# Substitutions in an antibody Fv against a tail fiber protein

The target was a tail fiber protein from Pseudomonadota.

Target sequence: MQSIETHETNPSVDDNSVTLDTPISRGKTTINTLNLRKPQSGELRGVQLIELLNMDVATLIKILPRITSPSITAPEAAGMDPADLLACGSKISAFLLQKSVKTDVCLVA

Starting Fv, numbered sequentially along each chain: VH: QVQLVQSGAEVKKPGSSVKVSCKASGGSFRTSVINWVRQAPGQGLEWMGGILPVISDINYAQKFQGRVTITADKSTSTAYMELSSLRSEDTAVYYCARIQITFGTKLHIEIVWGQGTTVTVSS VL: QSVLTQPPSASGTPGQRVTISCSGSSSIIGLFSINWYQQLPGTAPKLLIYDNNKRPSGVPDRFSGSKSGTSASLAISGLQSEDEADYYCAAQHVALALWVFGGGIKLTVL

Computed backbone of the complex, before any changes:
């Protein structure tokens, strides 16, 4: 019997990683995986919800620095491979749409 | 040019399962969304579910949750839909539909339908 | 009993402009891309309008789409006898593999 004790099937946090087809270079190191989290209302500042849900590239470049771990920069987001950008946009849309469908809740506090 | 070719017609008995294939060609399979839609005789279009292979994300319509399984094989660029516990009401034409996503100056979408697969459920 | 509601039928005469409606919640209509499909008997659906108001290549400009509030519309100007078909509105989210269809409307050309 493994002695691993886990409180999780933690479904949303760990499932929200994106393995990059094109890792992001930072000199000697690379970022191979981004962990995305659900944005809080303050992190949506300057971002139109409809643009984010529709995969607007400029909007994605703006939000990704705020919600990724490791935190990436706007230039790094702008240089991402299109398939990796799509993967990120899909995870973000899943966060926002599921909440919108279930609760009809405004994201502004 | 993007295309979808589906497997051939099937006749099934109630209680059995059917698995329909949908082979994609052209474009990038990883940046496609594959949806499954059915249409019973004289009825409207009914979405069953879809898959985004780039992250293996799958969504099912609530009506089919528990009976439908959608998968994708990236190595063959083929999506599958399996519907279990078949009933006579599942007699329909089953379509796959591909949404090809391309990022350029703006987001570009190309939507292509497969030819349809007739599934007949009778005893 | 769809999330998107369409009247069951409509009619027009050749040369008329006909508007076909599709109703839904402000969330679905506002947040999703609206598509319109034409279906002739015995054939697969044909895309007429995507992303609310865009026409694919080969679709005549007499077909136009729009949306506002809780409603989406397909307008057909210069109605022709070959426009007699079933028309479906659909709402989809491109990247989330979510797609909802209206119940469809049978357009008769008199």
């Amino acid at each position: 019997m493994q002695s691993i004790e886990t409180h999780e099937t933690n479904p949303s946090v760990d499932d929200n990683s994106v393995t990059l087809d094109t890792p992001i270079s930072r000199g000697k190191t690379t970022i191979n995986t981004l962990n995305l989290r659900k944005p809080q209302s303050g992190e949506l500042r300057g971002v139109q919800l409809i643009e984010l849900l529709n995969m607007d590239v400029a909007t994605l470049i703006k939000i990704l620095p705020r919600i990724t771990s490791p935190s990436i920069t706007a230039p790094e987001a702008a240089g991402m491979d299109p398939a990796d950008l799509l993967a990120c946009g899909s995870k973000i849309s899943a966060f926002l749409l599921q909440k919108s469908v279930k609760t009809d809740v405004c994201l502004v506090a | 040019q993007v295309q979808l070719v589906q497997s051939g017609a099937e006749v099934k008995k109630p209680g059995s399962s059917v698995k329909v294939s949908c082979k994609a060609s052209g474009g990038s399979f990883r940046t496609s969304v594959i949806n499954w839609v059915r249409q019973a005789p004289g009825q409207g279009l009914e979405w069953m579910g879809g898959i985004l292979p780039v992250i293996s994300d799958i969504n099912y319509a609530q009506k089919f949750q528990g009976r439908v399984t959608i998968t994708a094989d990236k190595s063959t660029s083929t999506a599958y839909m399996e519907l279990s516990s078949l009933r006579s009401e599942d007699t329909a034409v089953y379509y796959c539909a591909r949404i090809q996503i391309t990022f350029g100056t703006k987001l570009h979408i190309e939507i292509v339908w497969g030819q349809g697969t007739t599934v007949t459920v009778s005893s | 009993q769809s999330v998107l509601t369409q009247p069951p039928s409509a009619s027009g005469t050749p040369g008329q402009r006909v508007t076909i409606s599709c109703s839904g919640s402000s969330s679905i209509i506002g947040l999703f891309s609206i598509n319109w499909y034409q279906q002739l008997p015995g054939t697969a659906p044909k895309l007429l309008i995507y992303d609310n108001n865009k026409r694919p290549s080969g679709v005549p400009d007499r077909f136009s789409g729009s949306k506002s509030g809780t409603s989406a519309s397909l307008a057909i100007s210069g109605l022709q006898s070959e426009d007699e078909a079933d028309y479906y509105c659909a709402a989809q989210h491109v990247a989330l593999a979510l797609w909802v269809f209206g119940g469809g409307i049978k357009l008769t050309v008199l």

Every structure and binding outcome described here came from computational prediction, and none was measured.

## CDR-L3 and CDR-H2 around target S90

The first variant carried light A95T in CDR-L3. The original alanine rested against target M55 and S90, and its backbone made a hydrogen bond to S90. The variant was predicted to bind about as well as the starting design, which remained the running best. Threonine kept both packing contacts but lost the hydrogen bond. The site seemed to have room for a slightly larger side chain without gaining anything from it.

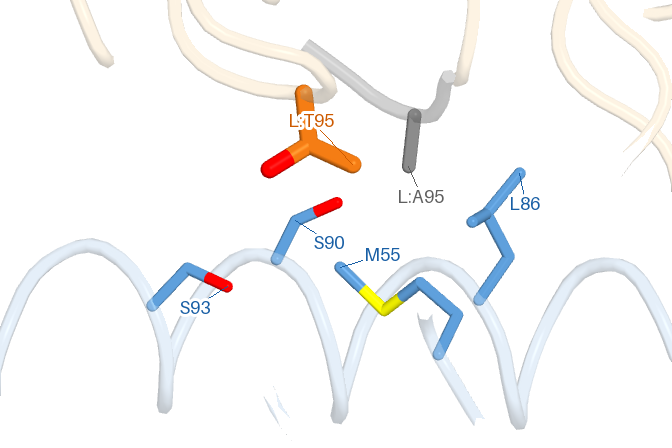
Light A95T beside target M55, L86, S90 and S93, with the old side chain in gray, the new one in orange and target residues in blue. Each close-up shows one of several predicted models, with close polar atoms joined by dashes; the discussion ignores those that don't recur across predictions.

Heavy L52D replaced a CDR-H2 leucine that only grazed target S90. With aspartate in place, the binder fell far below the running best in predicted binding, and the leucine stayed. The complex could not be modelled reliably, so there were no new contacts to read. One plausible cost was burying a carboxylate with no partner to make up for the water it shed.

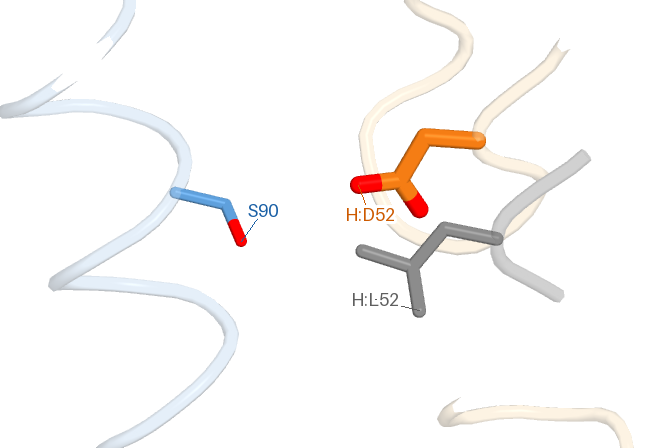
Heavy L52D shown with target S90.

Light A95K put a lysine where alanine had touched target M55 and S90. The computed verdict was reduced binding, and the substitution was dropped. This variant also lacked a trustworthy binding geometry. Since threonine had been tolerated, the likely trouble was lysine's length, its charge, or both.

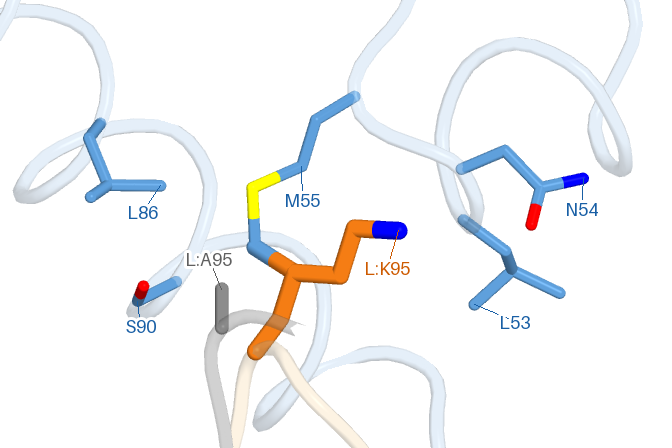
Light A95K shown with target L53, N54, M55, L86 and S90.

## The light chain and the target's C-terminal end

Light W99A removed a CDR-L3 tryptophan that had no consistent contact with the target. Its predicted effect was to strengthen binding, and this variant became the running best. The alanine only brushed target V105 and A109, while light L31 picked up target V101 and light L96 let go of target L97. So slight a contact from alanine was unlikely to explain the gain. More probably, removing the bulky indole gave the target's C-terminal helix room to settle against the Fv.

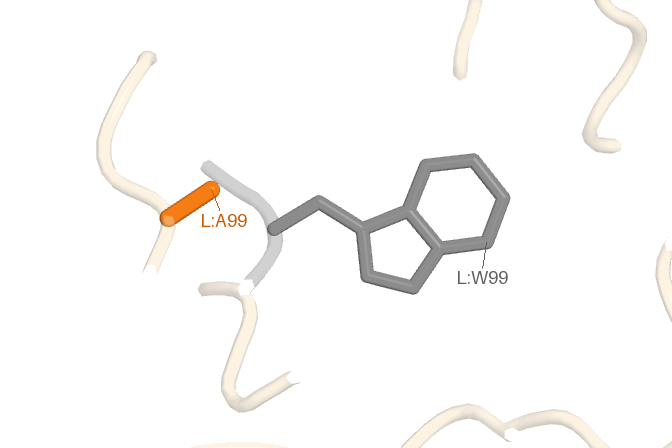
Light W99A, with no target residue near enough to be drawn.

On that background, light S27W enlarged a CDR-L1 serine that lay just within reach of target V101. The variant was expected to bind less tightly than the running best and was set aside. The tryptophan did lie against target V101, D104 and V105, and light L96 regained target L97, but heavy N59 lost a hydrogen bond to target K102. The ring may have nudged the C-terminal helix away from its heavy-chain partner, costing more than the extra packing returned.

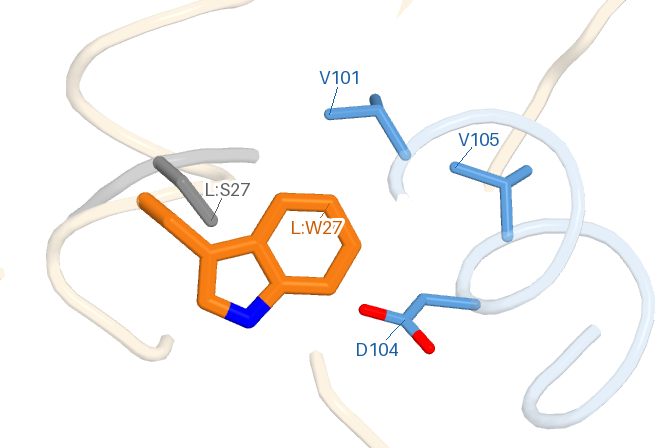
Light S27W beside target V101, D104 and V105.

## Along the target helix that carries S90 and S93

Heavy L52D came up again, now alongside light A99, and once more replaced the leucine that skimmed target S90. With it in place, the modelled binder underperformed the running best by a wide margin and was discarded. As before, no dependable arrangement of the complex emerged. Seeing this on both backgrounds suggested that the penalty belonged to the substitution itself.

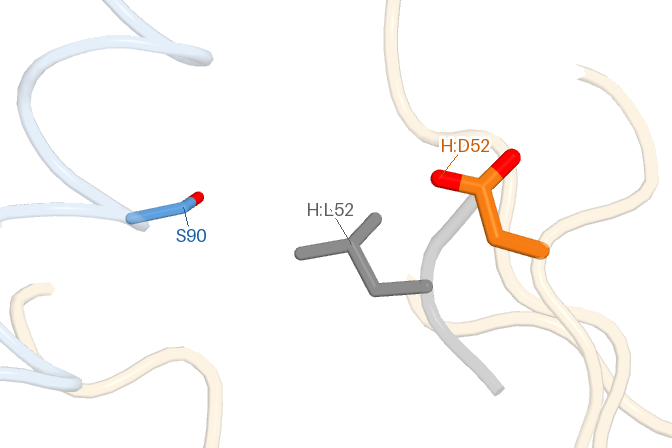
Heavy L52D near target S90, with the variant superimposed on the earlier design's pose.

Light H93F exchanged a CDR-L3 histidine that hydrogen-bonded to the backbone of target L53. The predicted verdict was improved binding, and phenylalanine joined light A99 in the running best. The new ring gave up the hydrogen bond and nestled against target L53, S93 and L97. Elsewhere, heavy V54 gained target A83 and L86, and light V3 reached target D104. Heavy R30 lost a salt bridge to target D84, heavy I55 left target K91, and light L31 left target V101. A site flanked by leucines probably suited a nonpolar ring better than a polar imidazole.

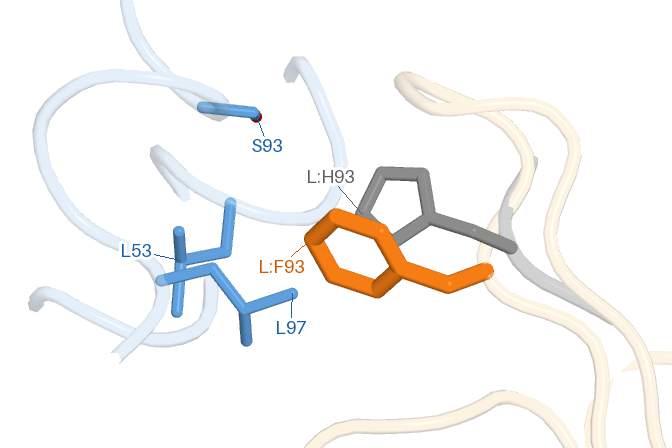
Light H93F among target L53, S93 and L97.

## CDR-H2 and its surroundings

Heavy S56T added a methyl group to a serine that made no persistent target contact. Its computed effect was to leave binding about as it was, so serine was retained. Threonine did not engage the target either, which fitted a small change at the rim of the interface.

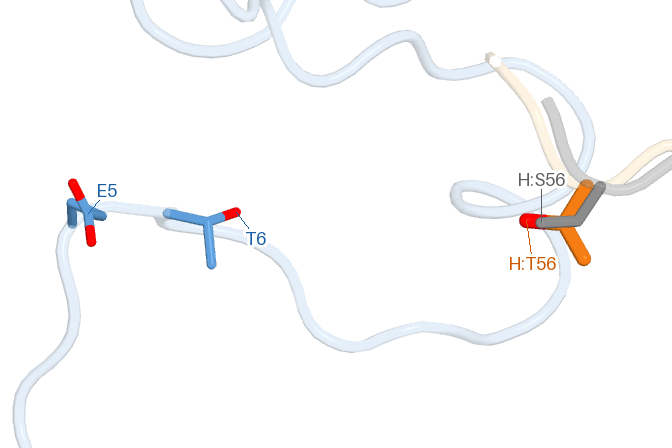
Heavy S56T shown with target E5 and T6.

Heavy S56Y put an aromatic ring on the same unengaged position. This variant was predicted to bind less tightly than the running best and was not kept. The tyrosine reached target N10, and heavy R30 gained a hydrogen bond to the backbone of target T19, packing against D21 and a salt bridge to D84. Heavy V54, however, came away from target A83 and L86. The binder seemed to have traded hydrophobic packing on the helix for less valuable polar contacts.

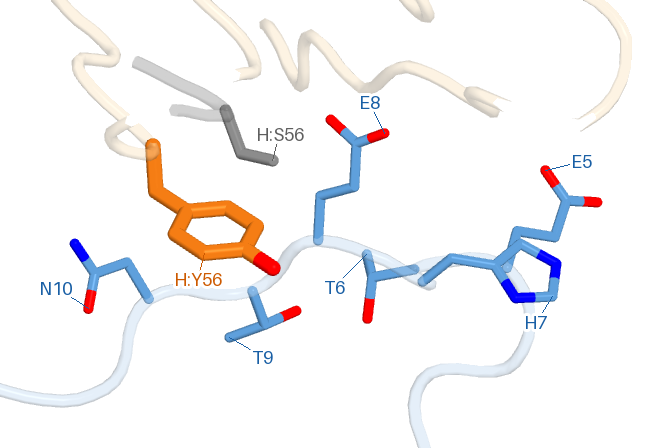
Heavy S56Y beside the target segment from E5 to N10.

Heavy L52Y replaced the leucine, which by then lightly touched target L86 as well as S90. With tyrosine in place, predicted binding was far weaker than for the running best, so leucine stayed. The tyrosine pressed against target S90 and hydrogen-bonded to it, while heavy R30 gained contacts with target D21 and D84, and heavy I55 with target K91. Against that, heavy V54 lost target A83 and L86, and heavy W47 lost target C106. The ring probably wedged the surfaces apart. Taken with the aspartate results, this suggested a position that needed a nonpolar side chain of moderate size.

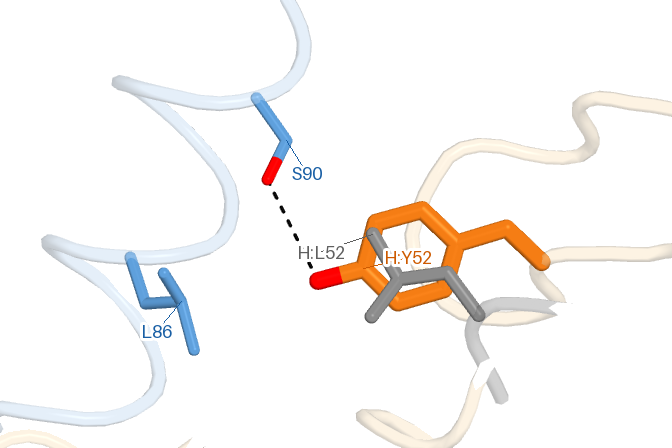
Heavy L52Y beside target L86 and S90.

Heavy S56H placed an imidazole where serine had stood clear of the target. The modelled verdict was reduced binding, and the running best was unchanged. Histidine made only glancing contact with target S12, and the binder shifted on the target. Heavy R30 gained the salt bridge to target D84 and heavy I55 met target K91, but heavy T31 lost target A83 and L86, and heavy V54 lost A83. As with tyrosine here, a ring appeared to unseat the heavy chain from the hydrophobic face of the helix.

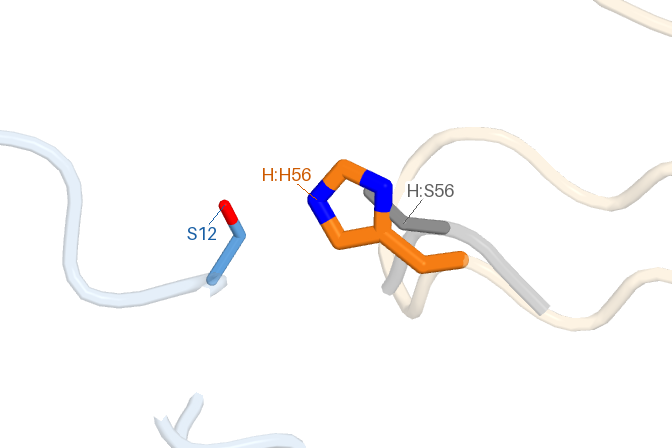
Heavy S56H near target S12, with the previous binder superimposed on the new pose.

Heavy I58T changed another CDR-H2 residue with no lasting hold on the target. Its predicted effect was to strengthen binding, and it was carried forward with light A99 and F93. Threonine also stayed out of steady contact, and the only change elsewhere was that heavy T31 exchanged target L86 for P82. The contacts did not explain the gain, although a smaller, more polar residue might have altered how the loop sat.

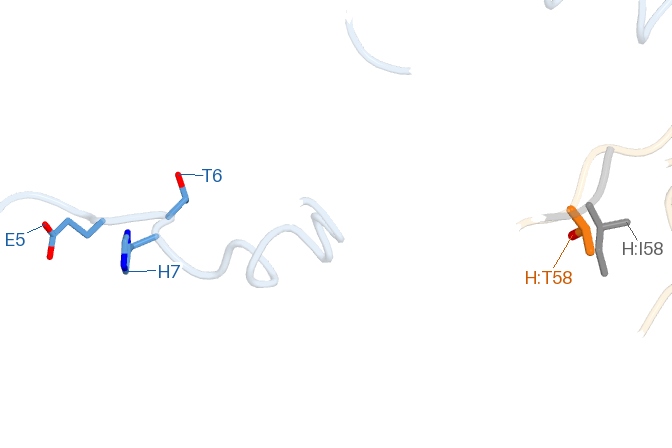
Heavy I58T shown with target E5, T6 and H7.

## The light chain near target I50 and L53

Light F93H restored histidine in place of the phenylalanine lying against target L53, S93 and L97. The variant was expected to bind less tightly than the running best, so phenylalanine remained. Histidine touched target L53 and recovered the hydrogen bond to its backbone, but no longer packed against target S93 or L97. Heavy I55 regained target K91 and light L31 regained target L53 and V101, whereas heavy W47, heavy V54 and light V3 lost target C106, L86 and D104, respectively. The reversal supported the inference that broad nonpolar packing was worth more here than the hydrogen bond.

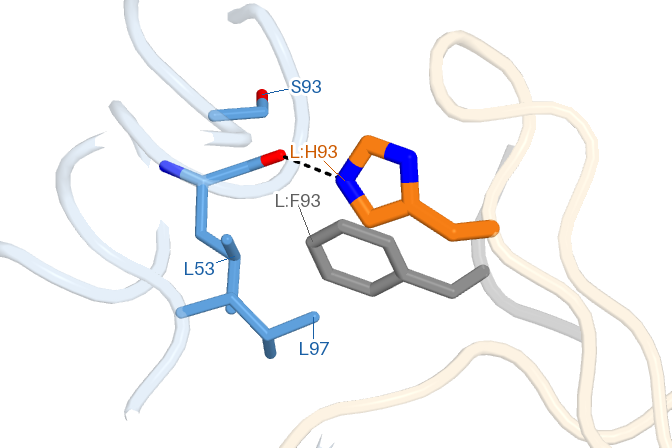
Light F93H among target L53, S93 and L97.

Light G30V added a side chain to a CDR-L1 glycine that just grazed target I50. With valine in place, the binder roughly matched the running best in predicted binding, and glycine was kept. Valine made equally marginal contact with target I50, so it probably buried too little new surface to matter.

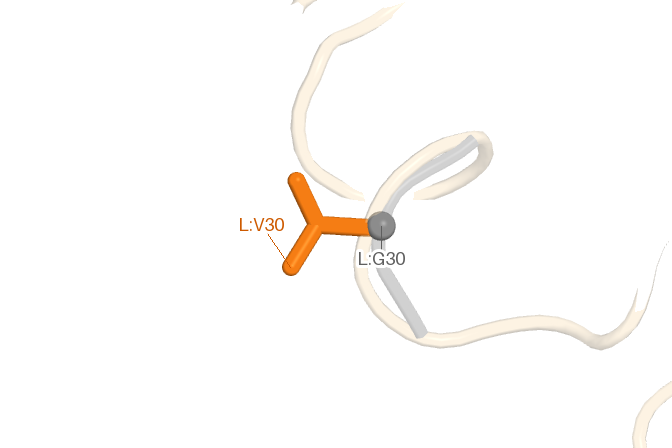
Light G30V, with no target residue close enough to appear.

## The assembled interface

The best design overall combined light W99A, light H93F and heavy I58T, and it was predicted to bind far better than the starting Fv.

Final design: VH: QVQLVQSGAEVKKPGSSVKVSCKASGGSFRTSVINWVRQAPGQGLEWMGGILPVISDTNYAQKFQGRVTITADKSTSTAYMELSSLRSEDTAVYYCARIQITFGTKLHIEIVWGQGTTVTVSS VL: QSVLTQPPSASGTPGQRVTISCSGSSSIIGLFSINWYQQLPGTAPKLLIYDNNKRPSGVPDRFSGSKSGTSASLAISGLQSEDEADYYCAAQFVALALAVFGGGIKLTVL

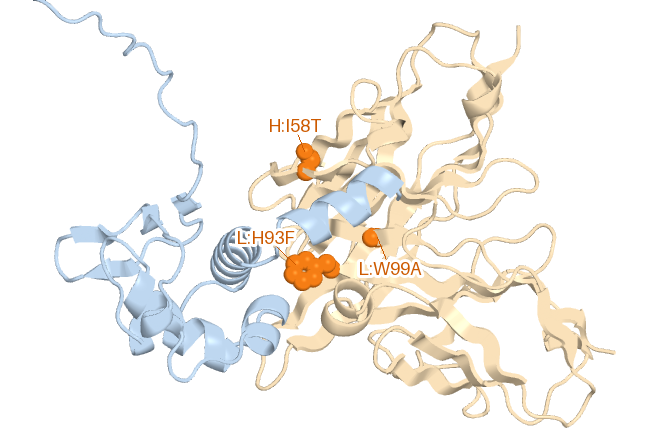
The whole final complex, with the target in pale blue, the binder in pale orange and the side chains that differ from the start as orange spheres.

In the confidently modelled final interface, much of the packing centered on the target helix beginning at P82. Heavy L52, V54, I101 and F103 converged on target L86, with heavy T31 against target P82 and A83 and heavy I55 against target A87. Farther along, light A95 touched target M55 and hydrogen-bonded through its backbone to target S90, while light F93 and L96 covered target S93 and L97. The target's C-terminal end lay against light V3, F32 and V100 and heavy W47 and Q62. Heavy N59 added a hydrogen bond to target K102, and heavy R30 a salt bridge to target D21. Most of these binder positions were never substituted, so their roles were inferred from the model alone.

The predictions favored a close-fitting, largely hydrophobic surface: leucine at heavy 52, phenylalanine over histidine at light 93, and a small uncharged residue at light 95. Around that surface they favored modest side chains, with alanine at light 99, threonine at heavy 58, serine or threonine at heavy 56, and serine over tryptophan at light 27. They disfavored aspartate or tyrosine at heavy 52, lysine at light 95 and aromatic rings at heavy 56. Above all, they favored keeping the nonpolar packing around target A83, L86 and L97 over adding polar contacts at its expense.